The target was a DUF2384 domain-containing protein from an unclassified Arthrobacter, with the sequence: MSDGPEVIAQRLLTLLGDDVVAALLDVSTGEPGRWAIGQEVPNEEYLVKLADLDTLAGHLRTAFTPAQARLWLEGHDAHLNDRPIDVYRREGSAAVIEAIRAHEQGAFA

The starting design was a 92-residue minibinder, with the sequence: PSPRERAEEELEEIRRRIEEAESLEEALELARELRDFMLENPQLGEDTMISMMVVVAVRIPALDPDAEEEKEELREIYQEYEEEREELERRR

Folding the sequences together gives this model.
Amino acid sequence: MSDGPEVIAQRLLTLLGDDVVAALLDVSTGEPGRWAIGQEVPNEEYLVKLADLDTLAGHLRTAFTPAQARLWLEGHDAHLNDRPIDVYRREGSAAVIEAIRAHEQGAFA
Amino acid sequence: PSPRERAEEELEEIRRRIEEAESLEEALELARELRDFMLENPQLGEDTMISMMVVVAVRIPALDPDAEEEKEELREIYQEYEEEREELERRR
Repeated sequence: MSDGPEVIAQRLLTLLGDDVVAALLDVSTGEPGRWAIGQEVPNEEYLVKLADLDTLAGHLRTAFTPAQARLWLEGHDAHLNDRPIDVYRREGSAAVIEAIRAHEQGAFA
Repeated sequence: PSPRERAEEELEEIRRRIEEAESLEEALELARELRDFMLENPQLGEDTMISMMVVVAVRIPALDPDAEEEKEELREIYQEYEEEREELERRR
């Protein structure tokens, strides 16, 4: 992915909204928005975090509508036995992506 | 409803109009309306302005992915808001 942080932030905010993105990244509300409009540039740590979250967002888009994705992240997930937003903050994207794949497989059952 | 609640309701209507904008000119006109509204309602705060500017920033490429002039015009609209907001705060 060669998109800059401004474009990545715009994509994330479109899917999840500022409050969910800020919560996932453990930053203040408003900060992802400032990245998205070019008023602030994230440091290298947050460039990495944005790219990782963008990977997760790609999986969310294939499995859910935006409203469903936000509800799923904030609700309880049986595969994770936890809230996906809390798992993401603790363990990163891999466990959450696995849960999305499990959800997609259950949709064909 | 309180004056803040009325302002927030009007803000949601502006948001909806931006999300439904069918042309770049409409989106930018709404961004200017937003700027004026936010200057008239300073209690809503700069974070709210940034959140609404993102709604416009996302709508522009949805209408035309090559709209570089319109992206720059949007930044100018925000800059005008920021400059006027700072001027008003200096006079408080």

The site comprised two stretches of the target. One contributed the helical residues E6, V7, Q10, L13 and T14. The other contributed G33, R34, A36 and I37, also helical, flanked by the loop residues G30, G38 and Q39. The starting design could not be placed reliably on the target, and it served as the initial working design against which variants were compared. All structures and outcomes described here were computed with a structural model and remain unverified by experiment.

## Variant 1: V58Y

The V58Y change seemed, in the prediction, to hurt binding. It replaced a small, branched side chain in binder helix 3 with a large aromatic one. Neither version had a dependable position on the target, so the decline could not be traced to any contact.

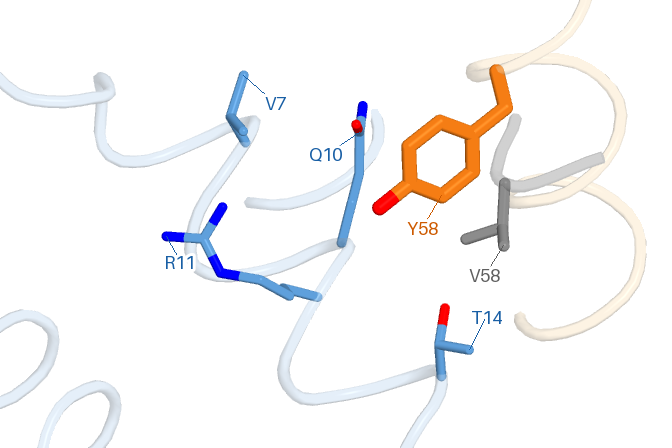
The V58Y substitution beside target V7, Q10, R11 and T14, with the old side chain in gray, the new one in orange and target residues in blue. Throughout, dashed lines are the polar contacts of just the one model drawn; only those that persist from model to model count as bonds in the text.

## Variant 2: I50Q+V54Y

Swapping in I50Q+V54Y was predicted to leave a weaker binder. The pair put a polar amide and a bulky phenol in place of aliphatic side chains one turn apart on helix 3. The binding mode remained unresolved, and neither substitution could be blamed individually.

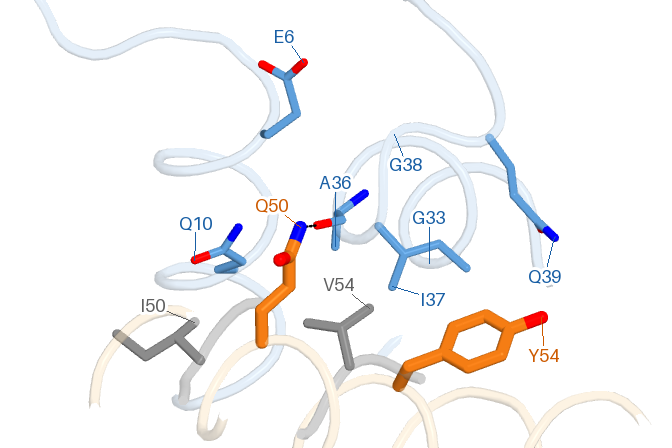
I50Q+V54Y near target Q10, G33, A36 and I37, with the old binder laid onto the new pose.

## Variant 3: R75H

With R75H, the design ended up with about the same predicted binding as the working design. Histidine shortened this helix 4 side chain and removed most of its positive charge. Without a defined interface before or after, the result said little about what the position required.

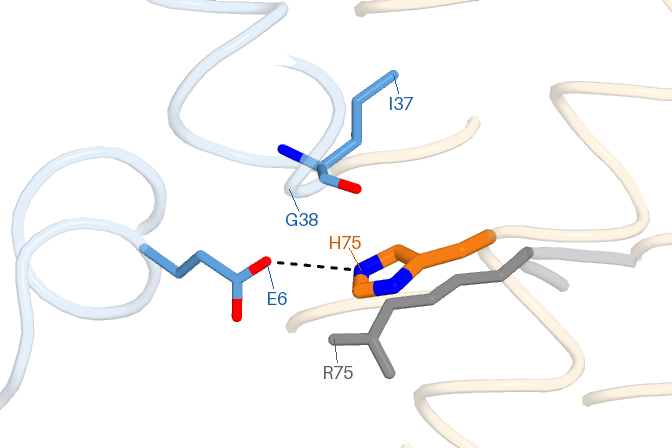
R75H with target E6, I37 and G38.

## Variant 4: Y78F

The modelled interaction of the Y78F variant roughly kept the strength of the working design. This helix 4 substitution retained the aromatic ring and removed only its hydroxyl. Placement on the target was still uncertain, leaving no contacts to compare.

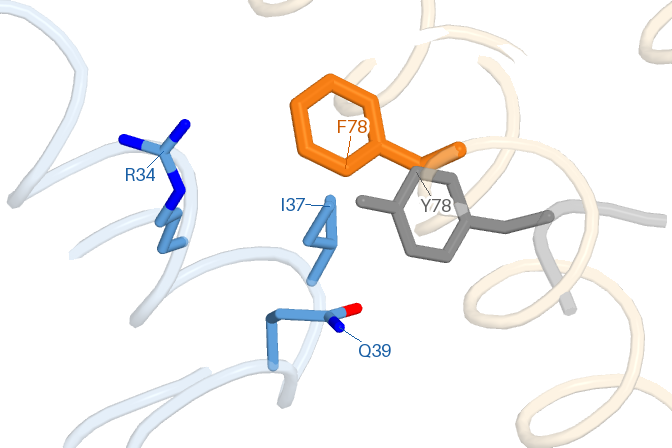
Y78F with target R34, I37 and Q39.

## Variant 5: I50V

When the binder was modified by I50V, its predicted affinity held about steady. Valine preserved the branching of isoleucine in helix 3 but was one carbon smaller. The complex again lacked a well-defined arrangement, and the unmodified starting sequence remained the working design.

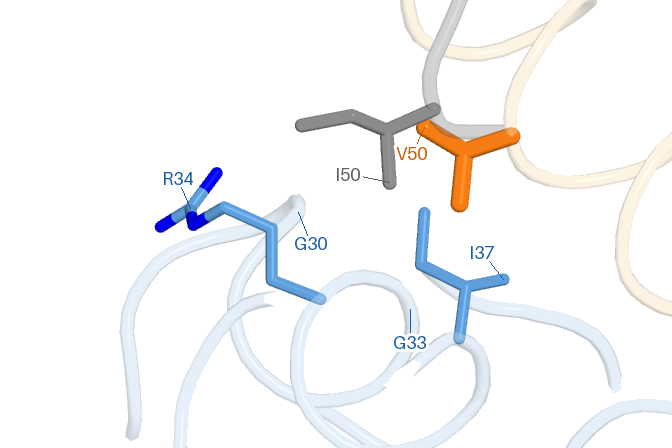
I50V with target G30, G33, R34 and I37.

## Variant 6: P61N

The P61N change appeared to help predicted binding greatly, and it was carried forward. The binder now adopted a definite position on the target, although N61 itself, in helix 3, only grazed target Q10. So light a contact hardly explained the gain. Proline lacks a backbone amide hydrogen and constrains helix geometry, so its removal may have let helix 3 present its other side chains more favorably.

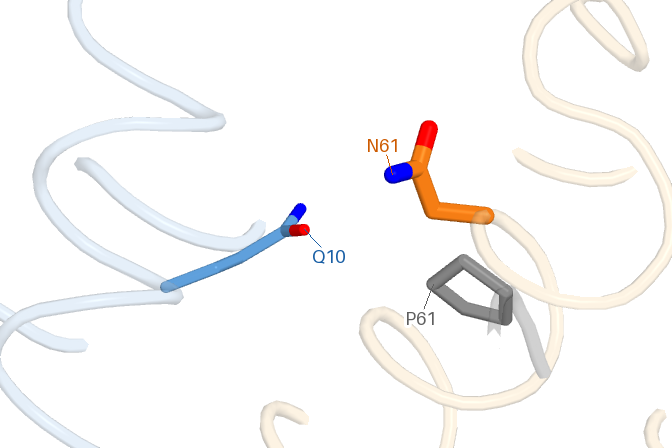
P61N with target Q10.

## Variant 7: R75I

Introducing R75I left a binder that was expected to be weaker. Binder R75 had hydrogen-bonded to the backbone of target I37 and rested against I37 and G38. Isoleucine lay against G38 and Q39 but could not donate that bond, and new packing between binder A57 and target I37 did not make up the difference. Backbone carbonyls at the end of a helix often lack partners, which probably made arginine well suited to this spot.

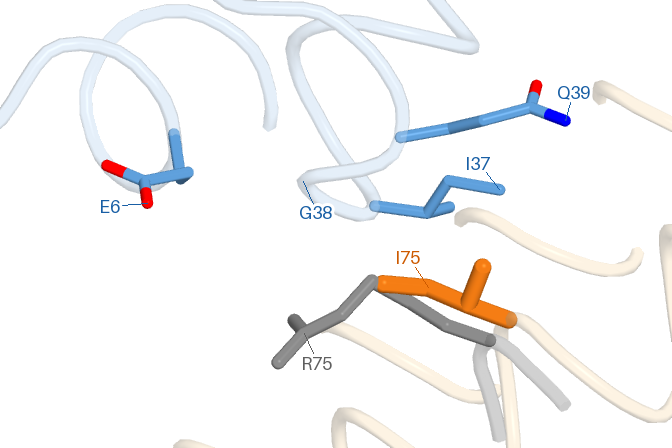
R75I with target E6, I37, G38 and Q39.

## Variant 8: I50E

With I50E in place, the design came out a far weaker binder in the prediction. Binder I50 had lain against target G33 and R34, whereas glutamate only brushed G30 and R34 and formed no salt bridge with the arginine. Binder M53 also lost its contact with target I37, and binder V54 its contact with G33. The surface exposed by the target's glycine seemed to need nonpolar cover, which a strongly hydrated carboxylate provides poorly.

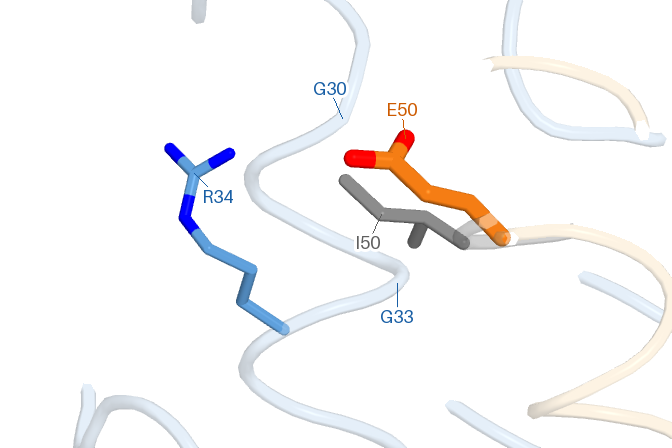
I50E with target G30, G33 and R34.

## Variant 9: L28I+E83D

The computed interaction of the L28I+E83D variant gained strength over the working design, and both substitutions were retained. Neither binder position 28, in helix 2, nor position 83, in helix 4, touched the target consistently before or after. Binder I50, however, gained a contact with target I37. These conservative changes may have adjusted how the helices sat together, but the contacts did not establish a mechanism or show which substitution mattered.

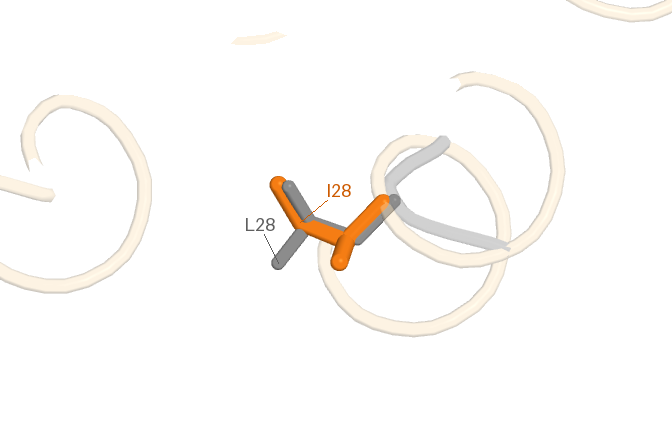
L28I, with no target residue close enough to be drawn.

## Variant 10: R75M

On modification by R75M, the predicted affinity fell steeply. Arginine's hydrogen bond to the target I37 backbone and its packing against I37 and G38 gave way to a complex with no settled arrangement. Methionine is long and flexible like arginine but has no charge or hydrogen-bond donor. Together with R75I, this suggested that the polar tip mattered once the binder was docked. The neutral result for R75H had come before any such interface was defined.

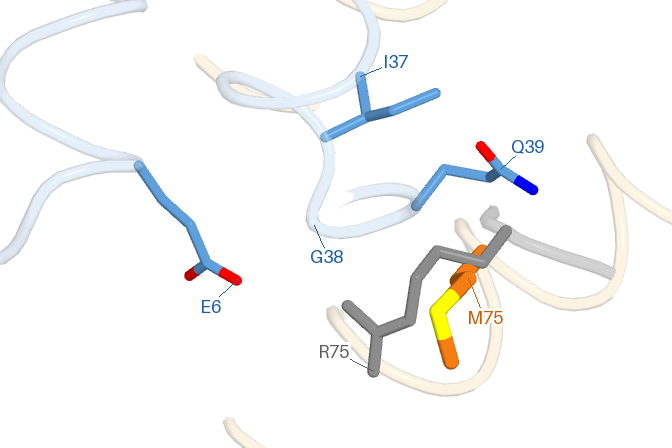
R75M with target E6, I37, G38 and Q39.

## Variant 11: A57R

The A57R change seemed to hurt modelled binding severely. In helix 3, alanine had sat at the edge of contact with target Q10, A36 and I37. Arginine formed a salt bridge with E6, hydrogen-bonded to the I37 backbone and packed against I37, while binder V54 gained contact with Q10.

These additions came with losses along the same helix. Binder D47 lost its hydrogen bond to target T29, I50 separated from target R34, and M53 from target I37. The long side chain probably displaced helix 3, costing more than its own interactions returned.

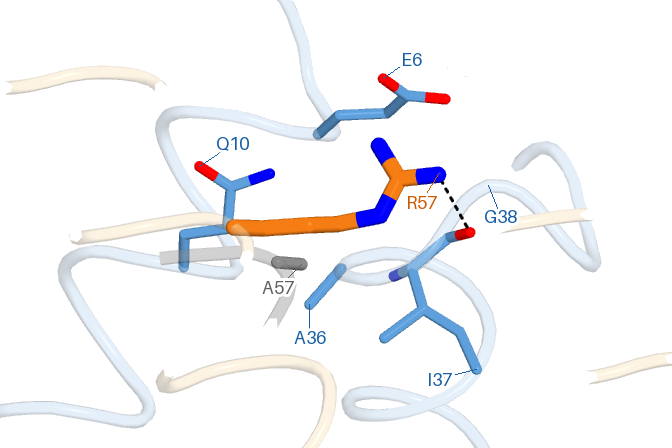
A57R with target E6, Q10, A36, I37 and G38.

## Variant 12: I50V+V58M

Swapping in I50V+V58M was predicted to leave a much weaker binder. Binder I50 had covered target G33, R34 and I37, and V58 had met target Q10, but the variant could no longer be positioned with confidence. Shortening one side chain while lengthening the other may have spoiled the fit of helix 3. I50V alone had been neutral only in the undocked starting design, so the loss could not be assigned to V58M.

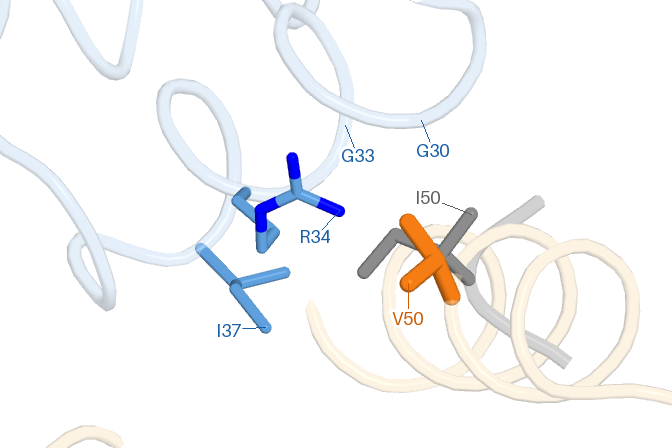
I50V with target G30, G33, R34 and I37.

## Variant 13: Y78Q

Given Y78Q, the design ended up binding much like the working design in the model, and the substitution was not adopted. Tyrosine had packed against target I37 and Q39, while glutamine kept only the I37 contact. Target Q39 also exchanged its hydrogen bond with binder Q79 for one with binder E82. An aromatic ring thus appeared dispensable here, perhaps because nearby polar residues on helix 4 offered Q39 alternative partners.

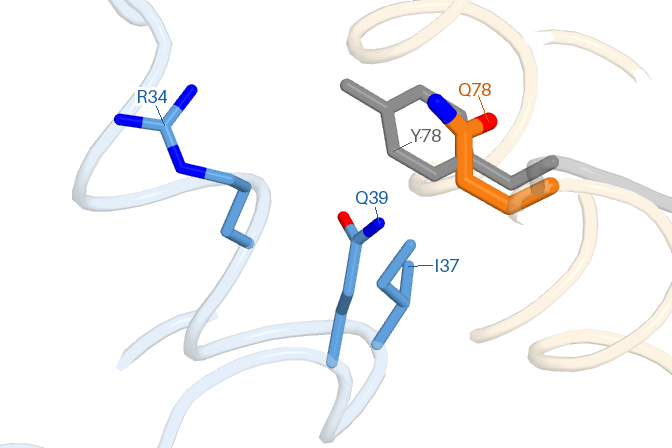
Y78Q with target R34, I37 and Q39.

## Variant 14: V54T

The predicted interaction of the V54T variant lost strength against the working design. Valine had nestled among target L13, G33 and A36, but threonine retained only L13, and the hydrogen bond from binder D47 to target T29 disappeared. Because the two side chains are similar in shape, the likely cause was the exchange of a methyl for a hydroxyl in a nonpolar patch.

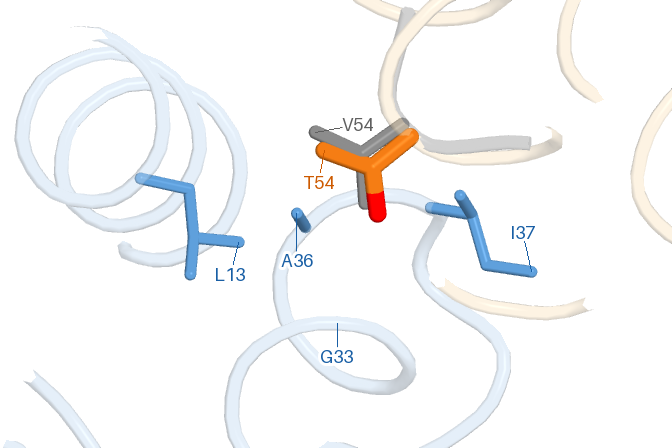
V54T with target L13, G33, A36 and I37.

## Variant 15: I50L

With the binder modified by I50L, its predicted affinity rose, and this variant became the working design. Leucine kept isoleucine's contacts with target G33 and R34, gave up I37 and reached G30. Binder R75 additionally met target Q39, while the bond between binder D47 and target T29 was lost, suggesting that it was not essential. Leucine has the same size as isoleucine but branches farther from the backbone, which may have suited the flat surface over the glycines.

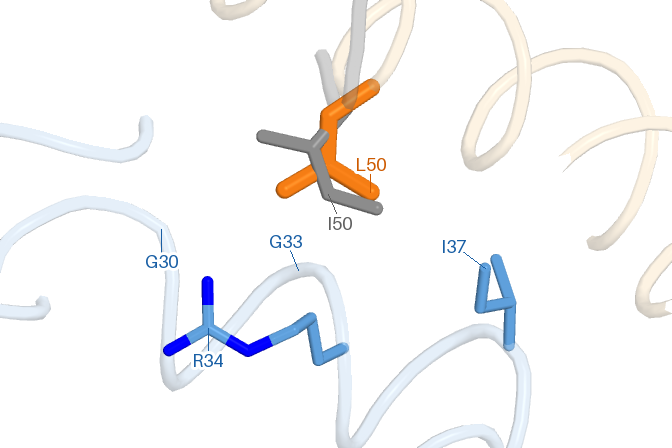
I50L with target G30, G33, R34 and I37.

## Variant 16: V54F

The V54F change appeared to hurt predicted binding badly. Valine's packing against target L13, G33 and A36 was replaced by a complex with no trustworthy geometry. Phenylalanine was nonpolar but probably too large for the space between the helices. With V54T, this pointed to a need for both small size and hydrophobicity, a reading also compatible with the earlier variant containing V54Y.

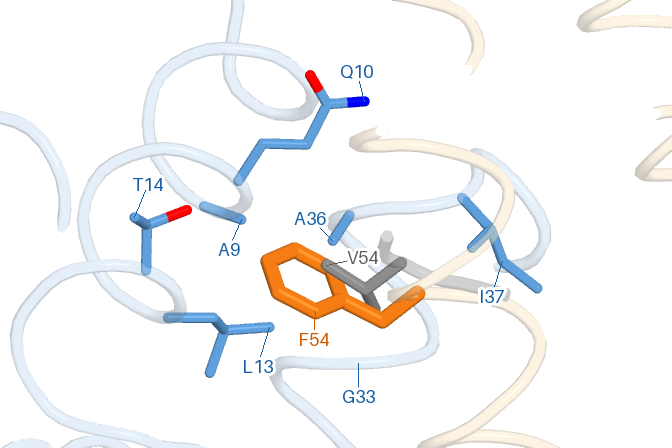
V54F with target Q10, L13, G33, A36 and I37.

## Variant 17: L50F

Introducing L50F left what was expected to be a far weaker binder. Leucine had fitted against target G30, G33 and R34, whereas with phenylalanine the model found no reliable docking. A broad, rigid ring may have prevented helix 3 from approaching the target backbone closely. As with glutamate, a departure from a medium aliphatic side chain was poorly tolerated.

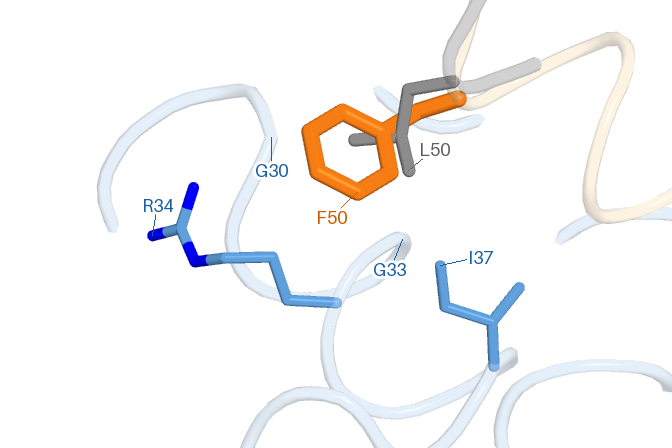
L50F with target G30, G33, R34 and I37.

## The resulting design and the target's preferences

The best design overall was variant 15, carrying L28I+I50L+P61N+E83D. It had a confidently modelled interface and was predicted to bind far better than the starting design. Its sequence was: PSPRERAEEELEEIRRRIEEAESLEEAIELARELRDFMLENPQLGEDTMLSMMVVVAVRINALDPDAEEEKEELREIYQEYEDEREELERRR

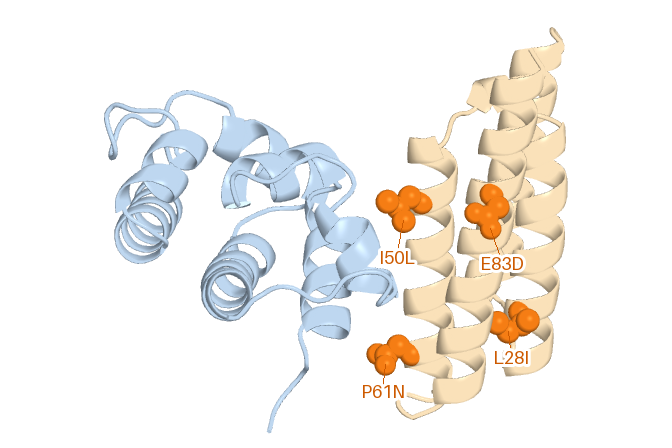
The whole final complex, with the target in pale blue, the binder in pale orange and side chains differing from the start as orange spheres.

The predictions favored a close-fitting, nonpolar face on binder helix 3. L50 covered target G30, G33 and R34; M53 met I37; V54 sat among L13, G33 and A36; and V58 met Q10. Position 50 did best with leucine, and position 54 with small, hydrophobic valine. Alanine was preferred to arginine at 57, and asparagine strongly preferred to proline at 61. Valine at 58 was never bettered, although the evidence there was less direct, and M53 was not varied.

On helix 4, the predictions favored arginine at 75, donating a hydrogen bond to the target I37 backbone and lying along I37, G38 and Q39. Y78 packed against target I37 and Q39, and binder Q79 hydrogen-bonded to Q39, but this edge was more forgiving, accepting glutamine at 78. The changes to avoid, according to the model, were aromatic bulk at 50 or 54, negative charge at 50, a hydroxyl at 54, a long charged side chain at 57, proline at 61 and a nonpolar replacement at 75.